# A nanobody against an archaeal MJ1316 domain

The target was an archaeal MJ1316 RNA cyclic group end recognition domain-containing protein.

Target sequence: MARSAREVLNALRWRNGFGLARAEIWVSDRTRPGAMRVVPGAEVTELGRRYFSTAHARIPYYKILRILYAAEVLFERKTPGR

Starting nanobody, numbered sequentially like the target: EVQLVESGGGVVQPGGSLRLSCVASRIDVSSNDMAWYRQTPGNQRDWLATIDDDGSLTYADSVKGRFTVSRDNAKNTVYLQMNSLRPEDTALYYCRDEMYDYWGQGTLVTVSS

Here is the predicted structure of the unmutated complex.
Amino acid sequence: MARSAREVLNALRWRNGFGLARAEIWVSDRTRPGAMRVVPGAEVTELGRRYFSTAHARIPYYKILRILYAAEVLFERKTPGR
Amino acid sequence: EVQLVESGGGVVQPGGSLRLSCVASRIDVSSNDMAWYRQTPGNQRDWLATIDDDGSLTYADSVKGRFTVSRDNAKNTVYLQMNSLRPEDTALYYCRDEMYDYWGQGTLVTVSS
């Protein structure tokens, strides 16, 4: 089964040998070059039901495009028609 | 192009109230996650409140109990009711569409005696 972005982030937070702080979370953002921005896992303060939070933002999980950990892609959103 | 236009900012005394409006065009507020942010000079925009497409409401701790987000679908408008205003609430207030990353130009709120 493919894991959701939320499941991947929670696994990184709770599993032994992992650390969410070392992750990179790629988030869609139409206002940026490349239509995305990177949220360092170290900035995440809360993993909610529909959203994750930083000190300055609440970001819906559906905005997550990729999650990288140790240079490996642990989550990648499938794009229709791609 | 989607437009978000904030209004209702102004100068109020501490303890006062204001209601901000965000009128949307070319997007239905009822079908989107609509949020309010604020920004002081030299700082990032900070999230305050969201009304999502199913009507669920969430608030930052700093404003919970004082601010209320709501919407009027017939007017395609989102509101931020701000009560018990404090000097630290002084900021430029923005409406945002979280799904498509549209921002308004902001409306200024100044809380000063």

All structures and changes in binding described here were predicted, not measured.

## The CDR2 and CDR3 contacts

The first candidate, with D54E in CDR2 and Y102R in CDR3, plausibly bound worse than the starting parent sequence. Asp54 had formed a salt bridge with target Arg50, and Tyr102 had rested against target Arg30. No reliable complex emerged, although placing an arginine near Arg30 may have caused repulsion.

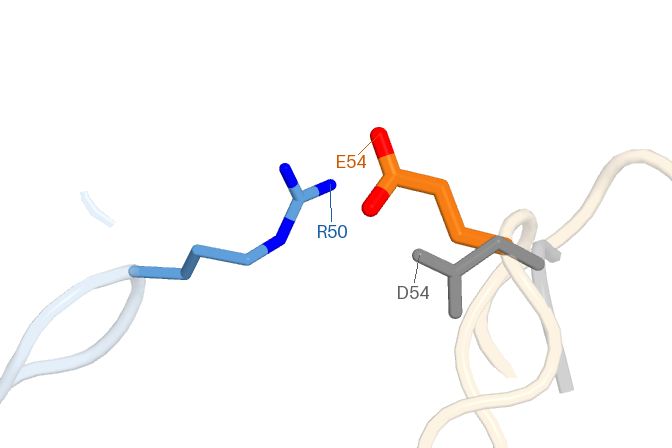
D54E beside target Arg50, with the old side chain gray, the new one orange and the target blue. Dashes in these pictures mark polar contacts in a single prediction; the description keeps to bonds found in a majority of the models.

According to the prediction, S56E in CDR2 with R96Y and E98Q in CDR3 made the binder far better at holding the target. Glu56 reached target Arg49 with a salt bridge, where serine had made no stable contact. Tyr96 removed a positive charge from beside target Arg37 and Lys63. Gln98 kept the backbone hydrogen bond to target Lys63 and added packing on Pro60. Better charge matching was a likely contributor, though no substitution was tested alone. This candidate became the parent sequence.

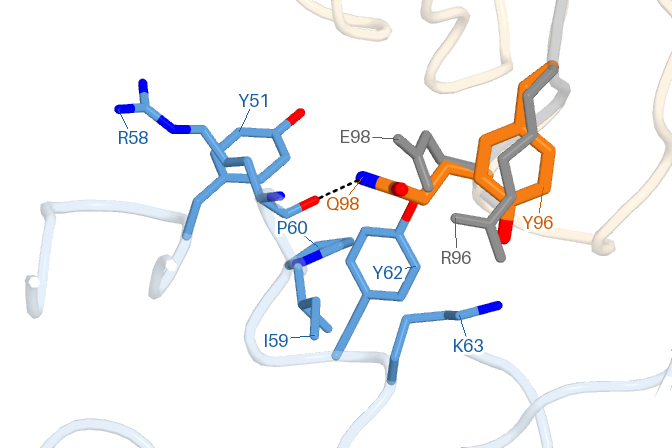
E98Q and R96Y near target Arg58, Pro60, Tyr62 and Lys63.

Against this parent, the D53N and M99T variant was predicted to bind more weakly. Asn53 in CDR2 lost the aspartate's salt bridges to target Arg50 and Arg82. In CDR3, methionine had packed against target Tyr62 and Arg82, whereas the shorter threonine only grazed Tyr62 and Lys63.

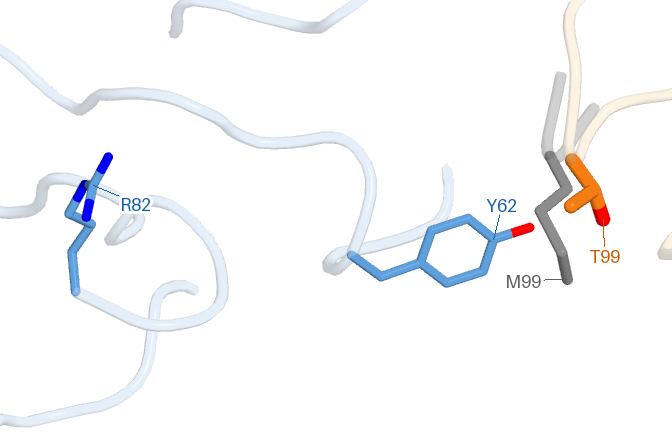
M99T with target Tyr62 and Arg82.

With D52L, D54T and D101S, much predicted affinity was lost. The binder's Asp52 and Asp54 had paired with target Arg50, and its Asp101 in CDR3 with target Lys63. The complex could not be modelled with confidence, perhaps because so much complementary charge had gone at once.

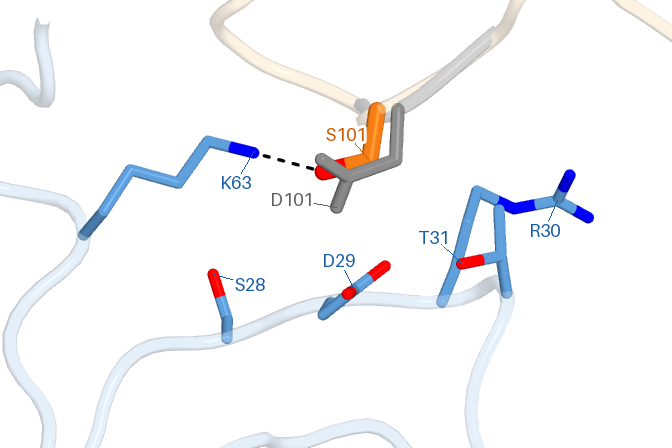
D101S with target Asp29, Arg30 and Lys63.

## Around target Tyr62 and Arg50

The candidate carrying D33E in CDR1 and Y102W fell far below the parent sequence in predicted binding. Glu33 kept the aspartate's hydrogen bond and packing with target Tyr62 and added a salt bridge to Arg50. However, Trp102 lost the tyrosine's contact with target Arg30, and the binder's Met99 left target Tyr62 and Arg82. The larger side chains may have disturbed the fit.

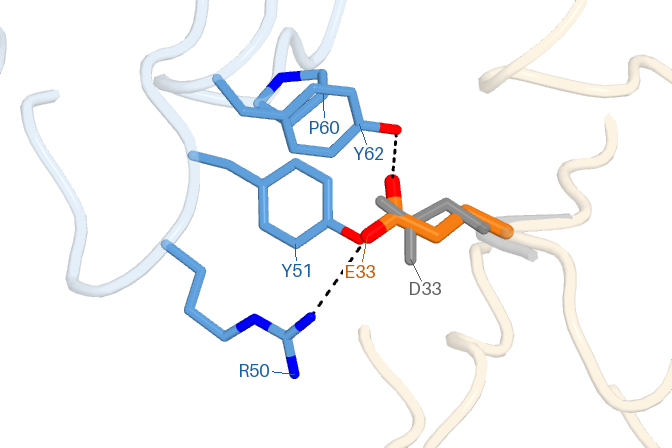
D33E with target Arg50, Tyr51 and Tyr62.

With D52M and D101T in place, the binder was expected to bind worse. Met52 packed on target Arg50 and Tyr51 but could not form a salt bridge. Thr101 stayed against target Asp29 and Arg30, but offered Lys63 only a neutral hydrogen bond. A new pairing of the binder's Glu56 with target Arg50 apparently did not compensate.

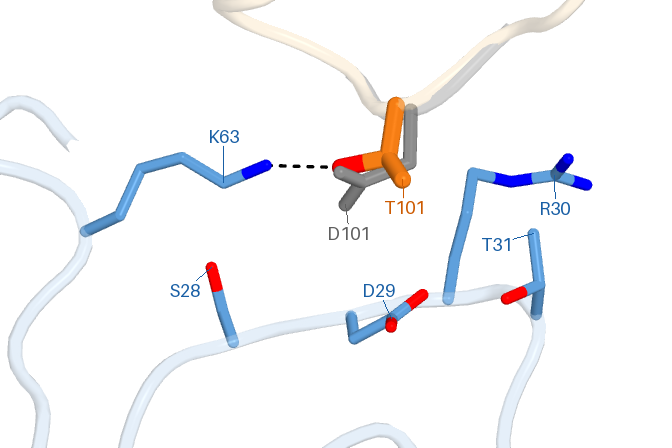
D101T with target Asp29, Arg30 and Lys63.

In the prediction, D52E and D53S left the binder about as good at holding the target, and the parent sequence was retained. Glu52 preserved the salt bridge to target Arg50 and added packing on Tyr51, while Ser53 lost its links to target Arg50 and Arg82. This suggested that the charge at 53 was dispensable.

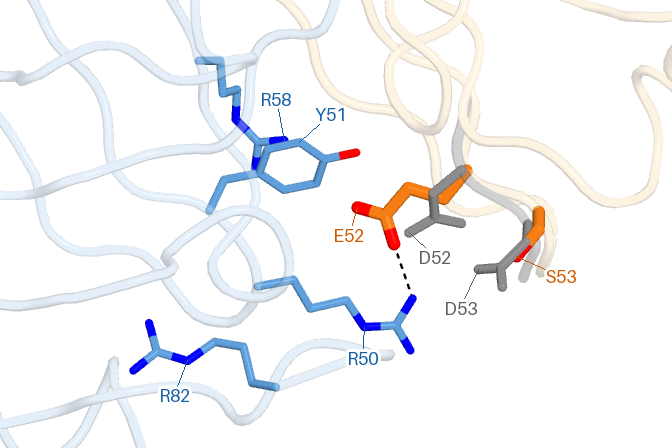
D52E and D53S near target Arg50, Tyr51, Arg58 and Arg82.

Compared with the parent sequence, the E56D, Q98F and M99Q variant had far weaker computed binding. Asp56 still paired with target Arg49, and Phe98 extended the packing from target Pro60 to Tyr51. Gln99, however, only brushed target Arg30 and Tyr62. The binder's Asp33 also stopped packing on Tyr62 and gained bonds to target Arg50 and Tyr51, so a loosened fit around Tyr62 was one possible cause.

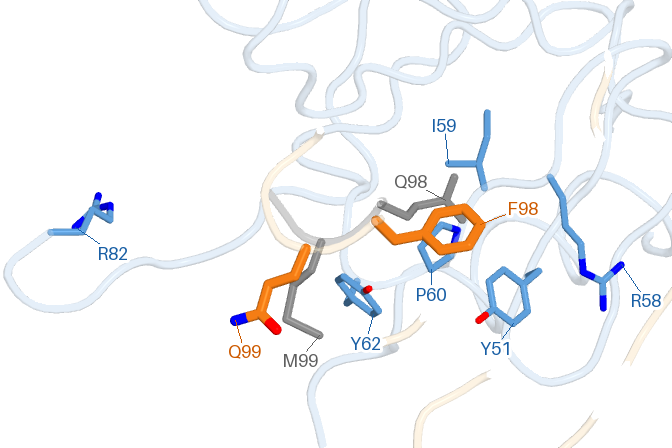
Q98F and M99Q near target Tyr51, Pro60, Tyr62 and Arg82.

E56D and M99N together brought a large loss of predicted affinity. The shorter Asp56 scarcely reached target Arg49, and Asn99 replaced methionine's packing with a glancing contact on target Tyr62. Side-chain length seemed to matter at one or both positions.

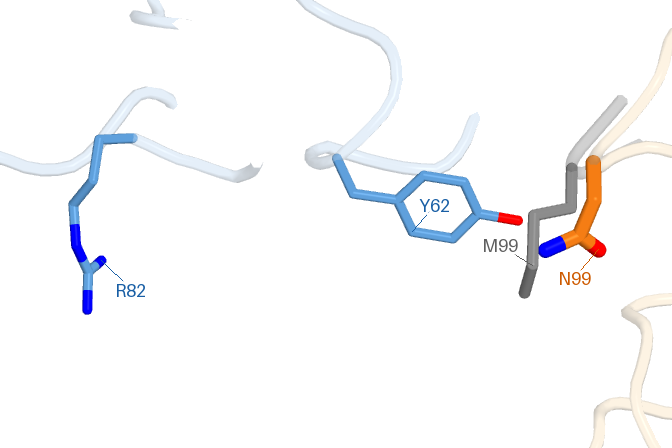
M99N with target Tyr62 and Arg82.

## The Arg30 loop and Lys63

The Y100D and Y102F candidate, altered only in CDR3, underperformed the parent sequence in the model. Asp100 kept the backbone hydrogen bond to target Arg30, and Phe102 packed on that arginine as tyrosine had. The contacts did not explain the decline.

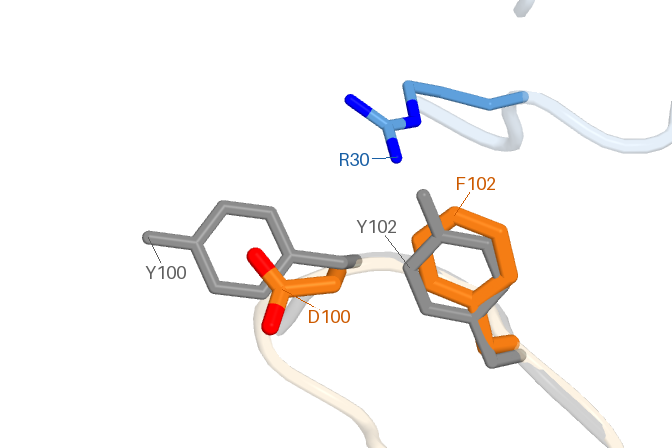
Y100D and Y102F beside target Arg30.

With T50I in CDR2, D53N and D101S, the binder plausibly bound about the same, and the parent sequence stayed. Ile50 packed on target Tyr51 and Arg58, where threonine had made no lasting contact, while Asn53 gave up the aspartate's salt bridges. Ser101 traded the salt bridge with target Lys63 for a hydrogen bond, but also removed a negative charge from beside target Asp29. Gains and losses may have cancelled.

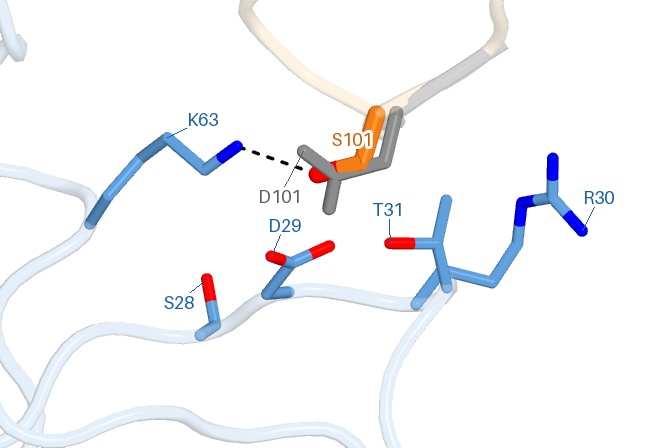
D101S with target Asp29, Arg30 and Lys63.

## CDR1 and CDR2

According to the model, D33Y and M99L made the binder far worse at holding the target. Tyr33 packed on target Arg50, Tyr51 and Tyr62, but hydrogen-bonded to Arg50 instead of Tyr62. Leu99 kept methionine's contact with target Tyr62 and lost Arg82. Extra packing apparently could not make up for what these residues had supplied.

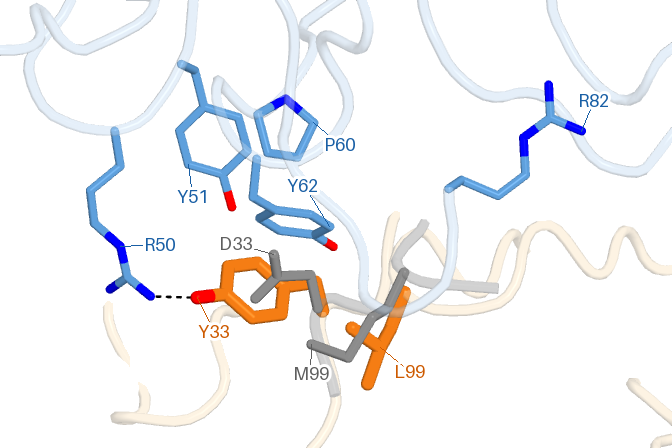
D33Y and M99L near target Arg50, Tyr51, Tyr62 and Arg82.

The D33A and D52G variant was predicted to bind far more weakly than the parent sequence. Ala33 no longer engaged target Tyr62, and Gly52 had no side chain to pair with target Arg50. The binder's Glu56 also lost target Arg49, and its Asp101 stopped packing on target Arg30, suggesting that the removed aspartates had helped position the wider interface.

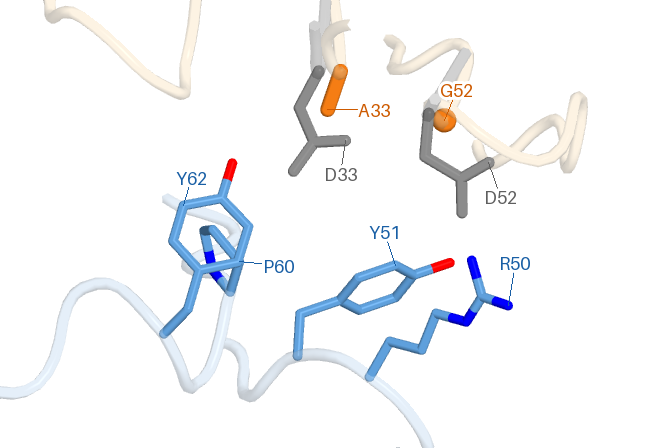
D33A and D52G near target Arg50, Tyr51 and Tyr62.

With S31R in CDR1 and T58S in CDR2, predicted affinity was gained. Neither residue at binder position 31 made a stable contact, and Ser58, like threonine, only skimmed target Arg58. The binder's Met99 lost its packing on target Arg82. The contacts offered no explanation for the gain, but both substitutions entered the parent sequence.

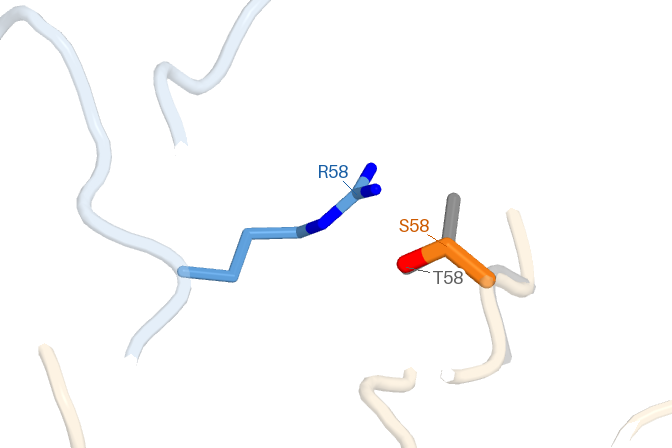
T58S beside target Arg58.

The candidate with D28T in CDR1 and D53G outperformed that parent in computed binding and replaced it. Binder position 28 had no persistent contact before or after, and Gly53 gave up the salt bridge to target Arg50. The binder's Gln98 gained a hydrogen bond to the backbone of target Arg58, while its Met99 left target Tyr62. Glycine's flexibility may have let the binder settle differently, although its effect was not isolated.

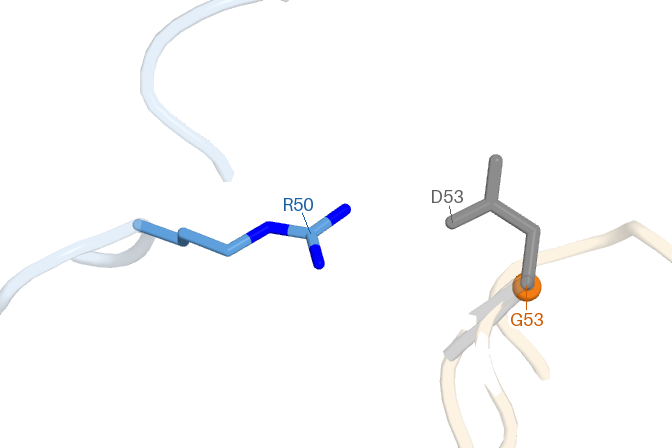
D53G beside target Arg50.

## CDR3 and its charged neighbors

With Y100Q and D101N in place, the binder was expected to bind far worse. Tyr100 had only grazed target Arg30, but Asp101 had packed on target Asp29 and Arg30, hydrogen-bonded to the Arg30 backbone and paired with Lys63. No dependable model of the complex resulted. Since serine had been tolerated at 101 in one combination, lost charge alone was an uncertain explanation.

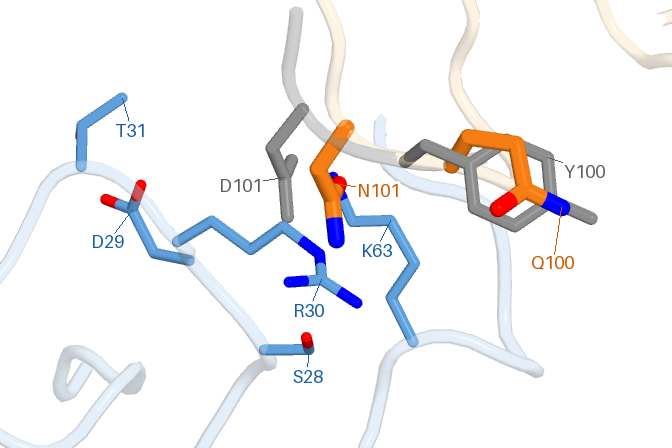
Y100Q and D101N near target Asp29, Arg30 and Lys63.

By the prediction, D33S, Y100W and D101N left the binder far less able to hold the target. They replaced the aspartates that had engaged target Tyr62 and Lys63 and enlarged the ring beside target Arg30. The binder again could not be placed reliably, so the individual effects remained unknown.

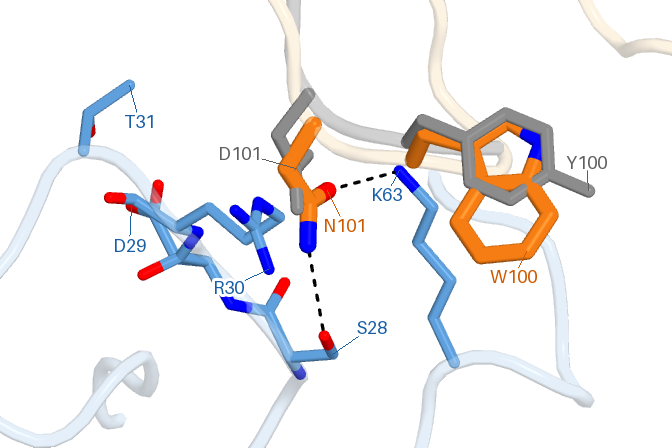
Y100W and D101N near target Asp29, Arg30 and Lys63.

Relative to the parent sequence, the D52E, E56D and Q98E variant showed weaker modelled binding. Glu52 paired with target Arg58 as well as Arg50, while Asp56 switched from target Arg49 to Arg50. Glu98 exchanged glutamine's hydrogen bond to the target Arg58 backbone for a salt bridge with that residue, and the binder's Asp33 stopped packing on target Tyr62. The new charge pairs apparently did not repay the contacts they displaced.

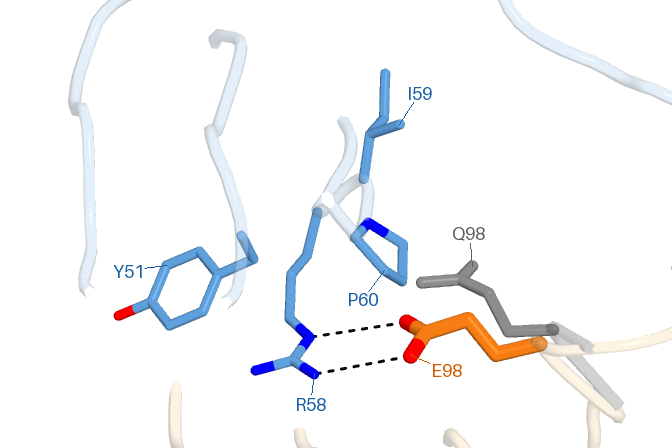
Q98E with target Tyr51, Arg58 and Pro60.

## What the target wants

The best design carried D28T, S31R, D53G, S56E, T58S, R96Y and E98Q. It had a confidently modelled interface and was predicted to bind far better than the starting nanobody.

Final sequence: EVQLVESGGGVVQPGGSLRLSCVASRITVSRNDMAWYRQTPGNQRDWLATIDGDGELSYADSVKGRFTVSRDNAKNTVYLQMNSLRPEDTALYYCYDQMYDYWGQGTLVTVSS

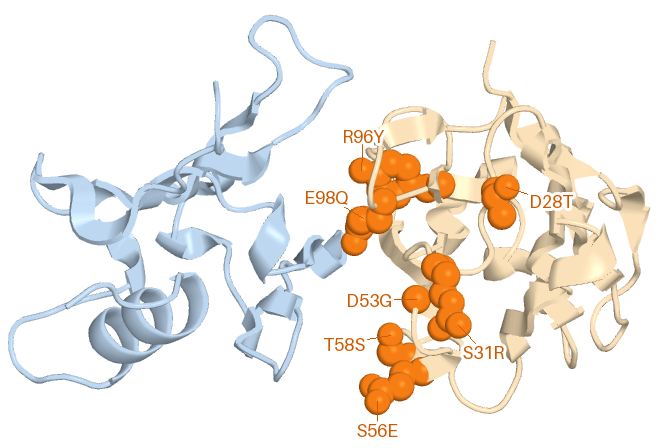
The final complex, with the target pale blue, the binder pale orange and the side chains that differ from the start as orange spheres.

The predictions favored well-placed acids against this arginine-rich surface: binder Asp52 and Asp54 for target Arg50, and the longer Glu56 for target Arg49. Glutamate was tolerated at 52 in one combination, and binder position 53 needed no charge. They also favored the short Asp33 against target Tyr62, neutral Gln98 against target Arg58, Pro60 and Lys63, and neutral Tyr96 in place of arginine. Asp101 tied the binder to target Arg30 and Lys63, though serine could sometimes serve. The framework residues Tyr37, Gln44, Asp46 and Trp47, never varied, held the target from His56 to Arg58.

The predictions disfavored enlarging or trimming the binder's Asp33, neutralizing Asp52, replacing Asp54 and shortening Glu56. Every candidate that altered binder Met99, Tyr100 or Tyr102 also fared worse, although these residues made no steady contact in the final model. Because substitutions always came in groups, these preferences remained inferences. Across the candidates, added salt bridges or packing did not ensure better predicted binding when existing contacts were disturbed.